Q: What surface of the target does the binder cover?

A: Mostly a long helix near the N-terminus of a MarR family winged helix-turn-helix transcriptional regulator from Providencia, where hydrophobic side chains mix with charged and polar ones. The binder is a helical minibinder of 73 residues. All structures and binding changes here are computed, not measured.

Q: These are the starting sequences.

Target: MDENKKNIRLWLYLLSTVKIIESELQLRMRNNFNSSLSRFDILSQLERNPEGIRMGLLSELIIVTAGNITGLATRLEKDGLIVRLPDPDDRRASIIKITQTGLDLFYEMKTQHQAWINELLAGIKSEDKEILSSLLSSTKSKVNDIVHQHPILK

Binder: SEELWKEFDRVSSYLDAITNATEDQFKALYKKVYGISGDVDEDAVLEFADELSLSARDAFIAIHDKAMDYLDN

Predicted starting complex, target first:
């Protein structure tokens, strides 16, 4: 098999594995928490930053457009899971902080999320998980080296 | 072939849209599909959302398998 076909096949396996896992995790978040992976990711970032972070930084850390993150934040605030505060240094910016209710829900979601990941990967031998992790780590490093060689990131 | 990759992209994008759809988006789609203009049964919408999610995933697996067959031949 030529190298181009090997590269495309590898890419398609990476893509499909992530999409199938995300699809299942999203379905479970909806059914068990009436929630989503995006809401879970937002709460996770805020748990790591309990004093709060700016909406712009949160948007950078989460793969969601600025419009989507504003809507998600509004919904989380309405549900009592976060509070939105004006940034004292920039009146056009917001500081987002998680509430205690948000933390309690997040830890419940985190426990279930970990259990679901364990279930979804249970059919893979522990030795094979180590090999796969090593190969993915090396691939990530090699890809990052190439991306950083471009004058303007494409 | 170009038609295969266009279909792959279409099905992949559909799976992303369904995976990331909000409750309000599922309600709106449910109403449109079943011709409902009033209140909806929340459990029926949840079942509808699950059915769409599984169907979109199955379609993606099918087109992925076709793409792998193409690369092997």
């Amino acid at each position: 098999m030529d190298e181009n076909k090997k590269n495309i096949r590898l890419w398609l396996y990476l893509l499909s594995t992530v999409k199938i896992i995300e699809s299942e995790l999203q379905l479970r978040m909806r059914n068990n928490f009436n929630s989503s992976l995006s809401r879970f990711d937002i709460l996770s970032q805020l748990e790591r930053n309990p004093e709060g972070i700016r909406m712009g930084l949160l948007s950078e850390l989460i793969i969601v457009t600025a419009g989507n993150i504003t809507g998600l934040a509004t919904r989380l605030e309405k549900d009592g899971l976060i509070v939105r505060l004006p940034d004292p240094d920039d009146r056009r910016a917001s500081i987002i902080k998680i509430t205690q209710t948000g933390l309690d829900l997040f830890y419940e979601m985190k426990t279930q999320h970990q259990a679901w990941i364990n279930e979804l990967l249970a059919g893979i031998k522990s030795e094979d998980k180590e090999i796969l992790s090593s190969l993915l780590s090396s691939t990530k490093s090699k890809v990052n080296d190439i991306v950083h060689q471009h004058p303007i990131l494409k | 072939s170009e038609e295969l990759w266009k279909e792959f992209d279409r099905v992949s994008s559909y799976l992303d849209a369904i995976t990331n759809a909000t409750e309000d988006q599922f309600k709106a789609l449910y109403k449109k599909v079943y011709g409902i203009s009033g209140d909806v049964d929340e459990d029926a919408v949840l079942e509808f959302a699950d059915e769409l999610s599984l169907s979109a995933r199955d379609a993606f697996i099918a087109i992925h398998d076709k793409a792998m067959d193409y690369l092997d031949n």

Each step alters the parent, the best design so far. Do glutamine in place of Asp16 and aspartate in place of Ser53 improve binding, or are they a liability?

A: They are a predicted liability. Gln16 reduces a salt bridge with the target's Lys19 to a hydrogen bond, while Asp53 turns a hydrogen bond with its Arg30 into a salt bridge. The new charge pair apparently does not repay the lost one. The starting design remains the parent.

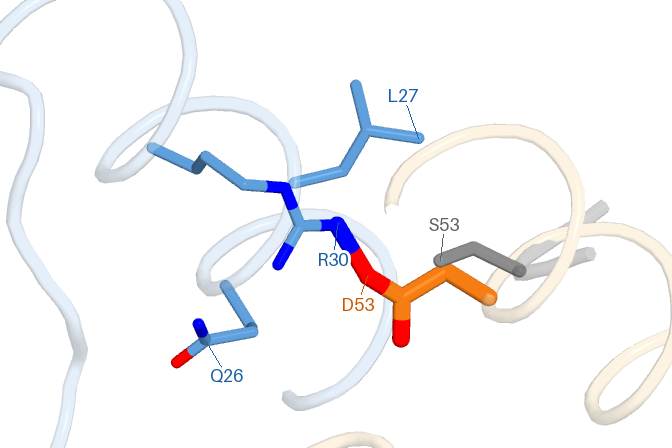
Aspartate in place of Ser53 near the target's Gln26, Leu27 and Arg30, with the old side chain gray, the new one orange and target residues blue. Each close-up shows one of several predicted models, with close polar atoms joined by dashes; some don't hold up in repeat predictions, and the text doesn't count them.

Q: Which binds more tightly, the parent or a variant with lysine in place of Arg57 and methionine in place of Phe60?

A: The parent, by a wide predicted margin. Lys57 keeps the salt bridge to the target's Glu24 and reaches Ile20, but loses the hydrogen bond to Ser23. Met60 touches the target's Ser16 without covering Lys19 as the ring did, and the binder's His64 lets go of Leu12.

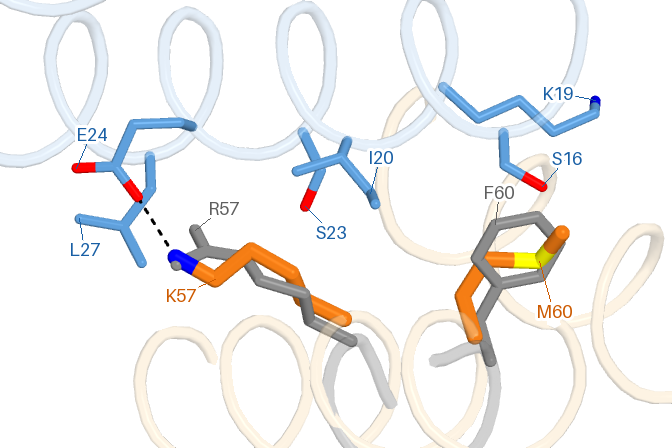
Lysine in place of Arg57 and methionine in place of Phe60, near the target's Ser16, Lys19, Ser23 and Glu24.

Q: What would you expect from aspartate in place of Glu23 and glutamine in place of Leu54?

A: Expect much weaker binding. The shorter Asp23 pairs with the target's Arg30 instead of Arg75, and the binder's Asp50 and Ser53 lose their bonds to Arg30. Polar Gln54 gives up leucine's hydrophobic contact with the target's Leu27. Either loss could matter.

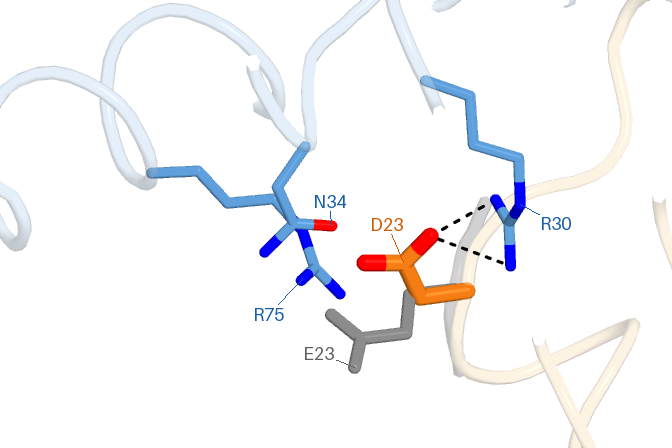
Aspartate in place of Glu23, with the target's Arg30, Asn34 and Arg75.

Q: Suppose the binder has tryptophan in place of Phe26 and histidine in place of Leu54. What happens?

A: Binding probably weakens. Trp26 only grazes the target's Arg30, where phenylalanine rested. His54 still meets the target's Leu27, though a polar ring may suit it less well, and the binder's Arg57 loses its hydrogen bond to Ser23.

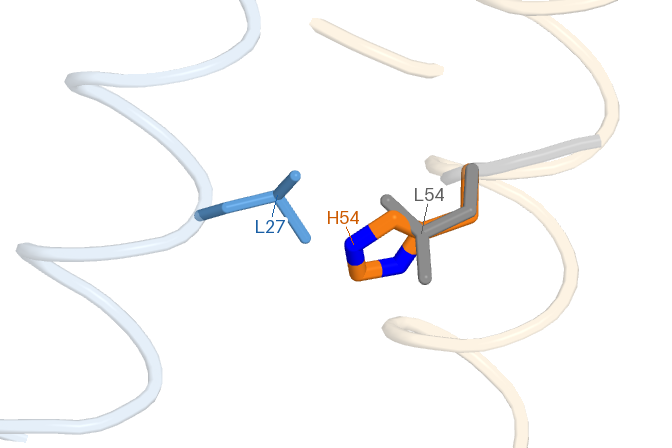
Histidine in place of Leu54, beside the target's Leu27.

Q: Do proline in place of Ser12 and leucine in place of His64 help or hurt?

A: They hurt badly in the prediction, which finds no reliable bound arrangement. In the parent, Ser12 hydrogen-bonds to the target's Lys19, and His64 lies against its Leu12, Tyr13 and Ser16. Proline within the first helix may distort it, but the two effects cannot be separated.

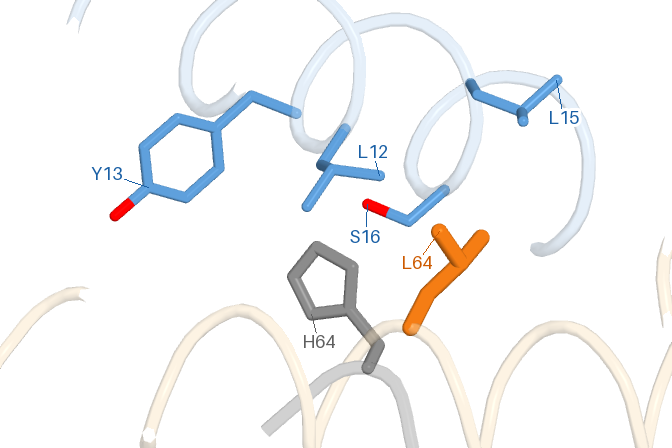
Leucine in place of His64, with the target's Leu12, Tyr13, Leu15 and Ser16.

Q: Compare the parent with a variant carrying arginine in place of Leu46 and asparagine in place of Asp50. Which binds more tightly?

A: The variant is predicted to, and becomes the parent. Arg46 keeps leucine's contact with the target's Arg30, extends to Asn31 and hydrogen-bonds to Asn34. Asn50 gives up the salt bridge to Arg30 but hydrogen-bonds to both Arg30 and Asn31, and joins the binder's Ser53 in new contact with Leu27. Wider coverage of this patch plausibly outweighs the lost charge pair.

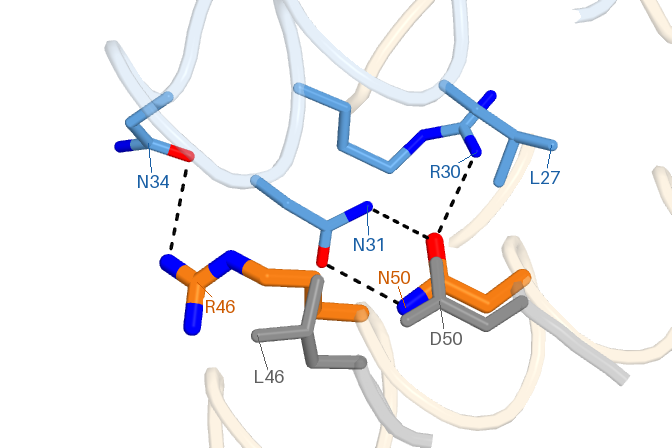
Arginine in place of Leu46 and asparagine in place of Asp50, with the target's Leu27, Arg30, Asn31 and Asn34.

Q: What should I expect from glutamine in place of Leu54 together with leucine in place of Phe60?

A: Much weaker binding, most likely. Leu60 preserves the ring's contacts with the target's Ser16 and Lys19, but Gln54 again leaves Leu27. Despite a few gains elsewhere, the binder's Arg46, Ala49 and Asn50 each lose a contact with Arg30, suggesting that this end of the helix sits less well.

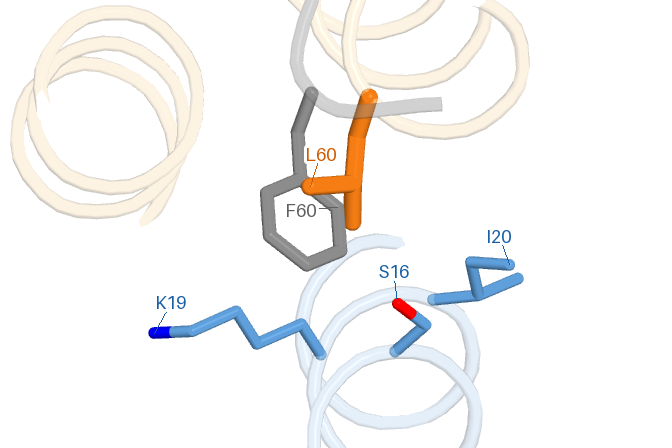
Leucine in place of Phe60, near the target's Ser16, Lys19 and Ile20.

Q: Suppose we take alanine in place of Phe8 and glutamate in place of Leu71. What happens to binding?

A: It probably falls sharply. Alanine cannot reach the target's Leu12 and Leu15, which Phe8 covered. Glu71 trades packing against the target's Lys5, Ile8 and Arg9 for a backbone hydrogen bond to Lys5. Both remove hydrophobic contact, the likely cost.

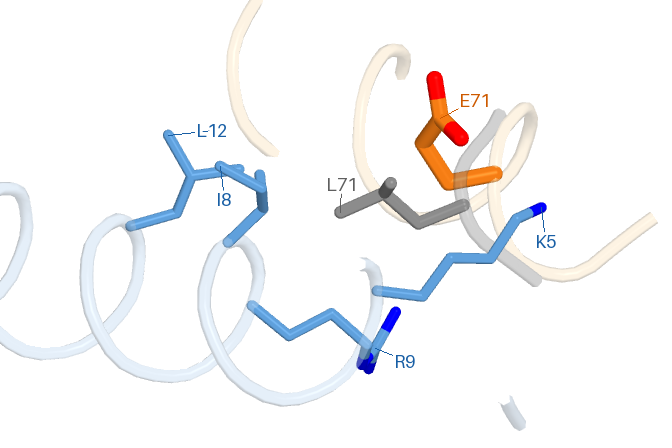
Glutamate in place of Leu71, with the target's Lys5, Ile8, Arg9 and Leu12.

Q: Are serine in place of Asn20 and tryptophan in place of Phe60 an improvement or a liability?

A: A liability, as modelled. Asn20 only brushed the target's Val64 and Thr65, and serine makes no lasting contact. Trp60 adds the target's Leu15 to Ser16 and Lys19, but the binder's His64 loses its hydrogen bond to Ser16 and Arg57 leaves Ile20. The larger ring may crowd its neighbors.

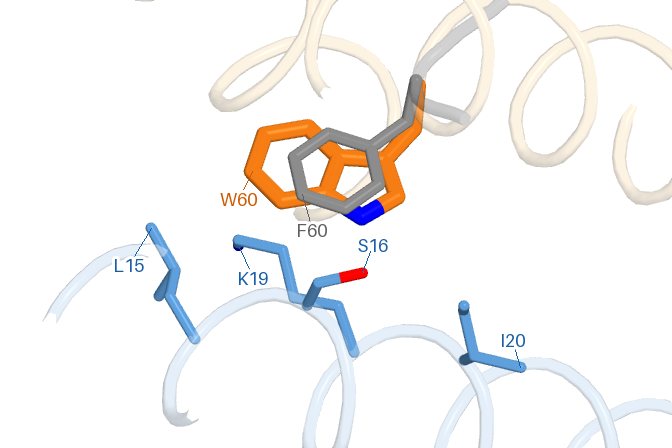
Tryptophan in place of Phe60, with the target's Leu15, Ser16, Lys19 and Ile20.

Q: Which holds on more tightly, the parent or a variant with histidine in place of Ala49 and glutamine in place of His64?

A: The prediction favors the parent. His49 adds a hydrogen bond to the target's Arg30, although nearby binder residues lose contacts. Gln64 retains the hydrogen bond to the target's Ser16 but drops Leu12 and Tyr13, perhaps for want of a flat ring.

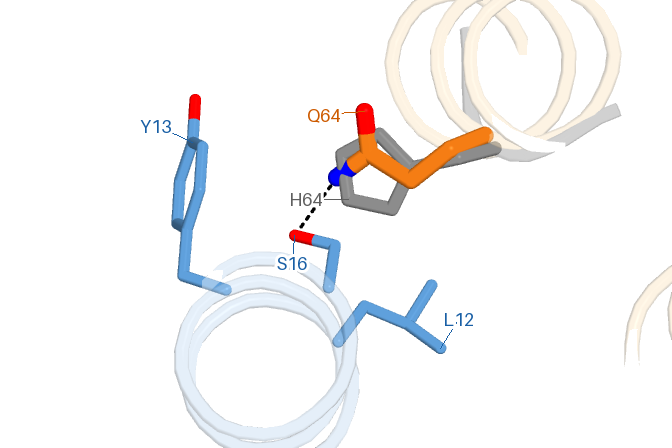
Glutamine in place of His64, near the target's Leu12, Tyr13 and Ser16.

Q: What would you expect with methionine in place of Arg57 and leucine in place of Phe60?

A: Expect far weaker binding. Met57 lies against the target's Ser23 and Glu24 but cannot reproduce arginine's hydrogen bond and salt bridge to them. Leu60 keeps the target's Ser16 and Lys19 and adds Ile20, so the lost polar bonds look the likelier cause, without being tested alone.

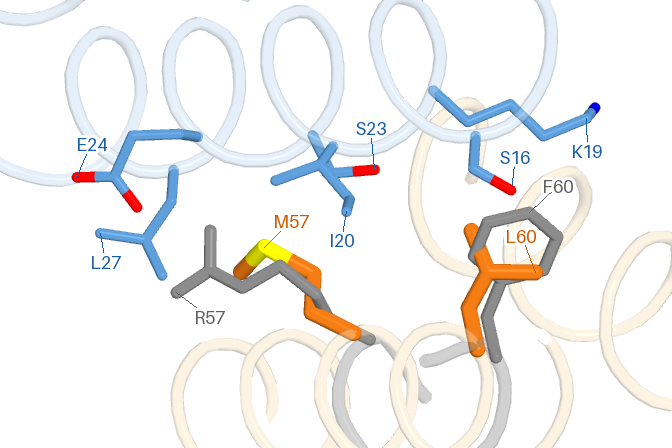
Methionine in place of Arg57 and leucine in place of Phe60, near the target's Lys19, Ile20, Ser23 and Glu24.

Q: Suppose the substitutions are methionine in place of Leu54 and aspartate in place of Asn73. What follows?

A: Binding probably weakens. Met54 hardly reaches the target's Leu27, hinting that hydrophobicity without leucine's shape is not enough, and the binder's Arg46 slips off Asn31. Position 73, at the binder's tip, skims the target's Lys5 either way.

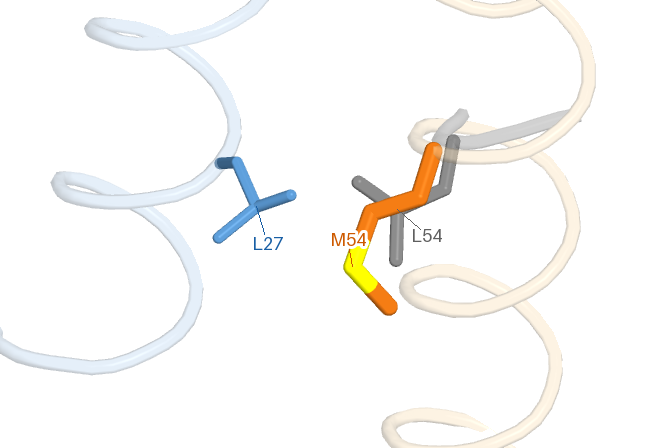
Methionine in place of Leu54, beside the target's Leu27.

Q: Do histidine in place of Arg46 and isoleucine in place of Leu54 improve binding or set it back?

A: They are predicted to set it back. His46 stays on the target's Arg30 and hydrogen-bonds to Asn31, but falls short of Asn34. Ile54, branched closer to the backbone than leucine, scarcely meets the target's Leu27. Both seem to lack reach.

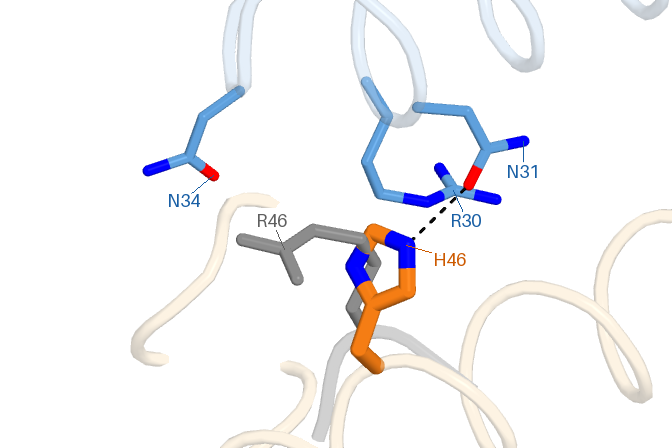
Histidine in place of Arg46, with the target's Arg30, Asn31 and Asn34.

Q: Set the parent against a variant with phenylalanine in place of both Leu15 and Asn20. Which binds more tightly?

A: The variant, in the prediction, so it is the new parent. Phe15 keeps leucine's contact with the target's Lys19 and adds Ser23. Phe20 settles against the target's Glu22, where asparagine was hardly engaged. Rings can pack along the carbon portions of polar side chains, and that may outweigh the contacts lost by the binder's Ser12, Phe26 and Arg57.

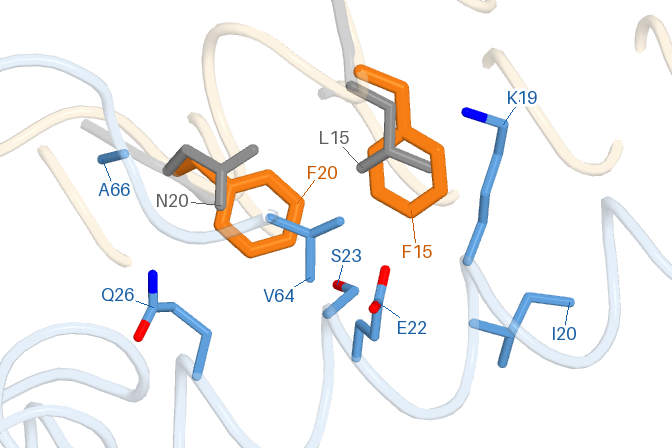
Phenylalanine in place of Leu15 and Asn20, near the target's Lys19, Glu22 and Ser23.

Q: What would you expect from histidine in place of both Phe15 and Leu54?

A: Weaker binding is likely. His15 holds the target's Lys19 but loses Ser23, and His54 makes only glancing contact with Leu27. Both sites appear to prefer a nonpolar side chain.

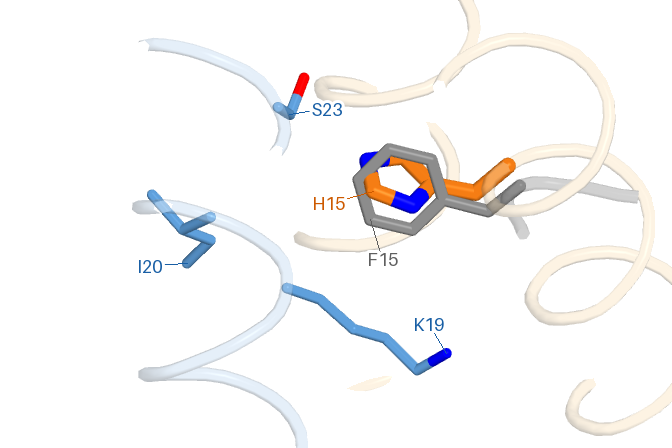
Histidine in place of Phe15, with the target's Lys19, Ile20 and Ser23.

Q: Suppose the binder gets phenylalanine in place of His64 and isoleucine in place of Met68. What happens?

A: Probably little change, and the parent stays. Phe64 loses histidine's hydrogen bonds to the target's Ser16 and the backbone of Leu12, yet still covers Leu12, Tyr13 and Ser16. Ile68 keeps the target's Leu12 and Tyr13 but not Arg9. Ring packing at 64 may matter more than hydrogen bonding, which also fits the glutamine result.

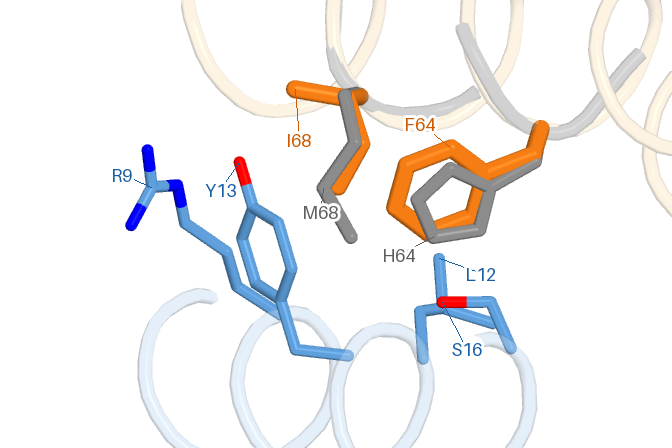
Phenylalanine in place of His64 and isoleucine in place of Met68, with the target's Arg9, Leu12, Tyr13 and Ser16.

Q: Are leucine in place of Phe20 and proline in place of Asn50 a gain or a liability?

A: A large predicted liability. Leu20 leaves the target's Glu22 and only brushes Gln26. Pro50 loses asparagine's contacts with the target's Leu27, Arg30 and Asn31, and the binder's Arg46 and Ala49 come away from Arg30, as might happen if proline bends the helix.

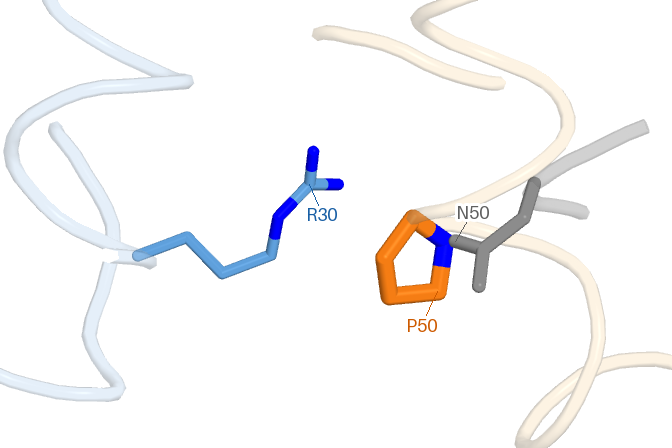
Proline in place of Asn50 near the target's Arg30, with the old binder laid onto the new pose.

Q: Which design comes out best overall?

A: The one carrying Phe15, Phe20, Arg46 and Asn50. Its interface is confidently modelled, and its predicted binding is far better than the starting design's.

Final binder: SEELWKEFDRVSSYFDAITFATEDQFKALYKKVYGISGDVDEDAVREFANELSLSARDAFIAIHDKAMDYLDN

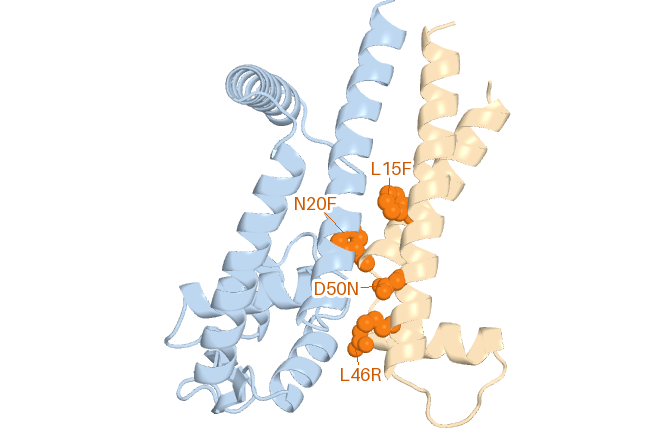
The final complex, with the target pale blue, the binder pale orange and side chains that differ from the start as orange spheres.

Q: What does this target want from a binder?

A: The predictions favor broad packing along its helix, with a few polar anchors, though paired substitutions leave individual contributions uncertain. Near the target's Ile8, Leu12 and Tyr13, they favor hydrophobic binder residues at 8, 68 and 71 and a ring at 64. Across its Ser16 to Ser23 stretch, they favor phenylalanine at binder positions 15, 20 and 60. The target's Leu27 seems best matched by Leu54, since every variant replacing it fares worse.

The favored polar pairs are the binder's Asp16 with the target's Lys19, Arg57 with Glu24, and Glu23 with Arg75. Around the target's Arg30, Asn31 and Asn34, the long Arg46 and neutral Asn50 do well together. The predictions argue against proline within the binder's helices, small or polar residues at its hydrophobic contacts, and gaining one contact at the expense of its neighbors.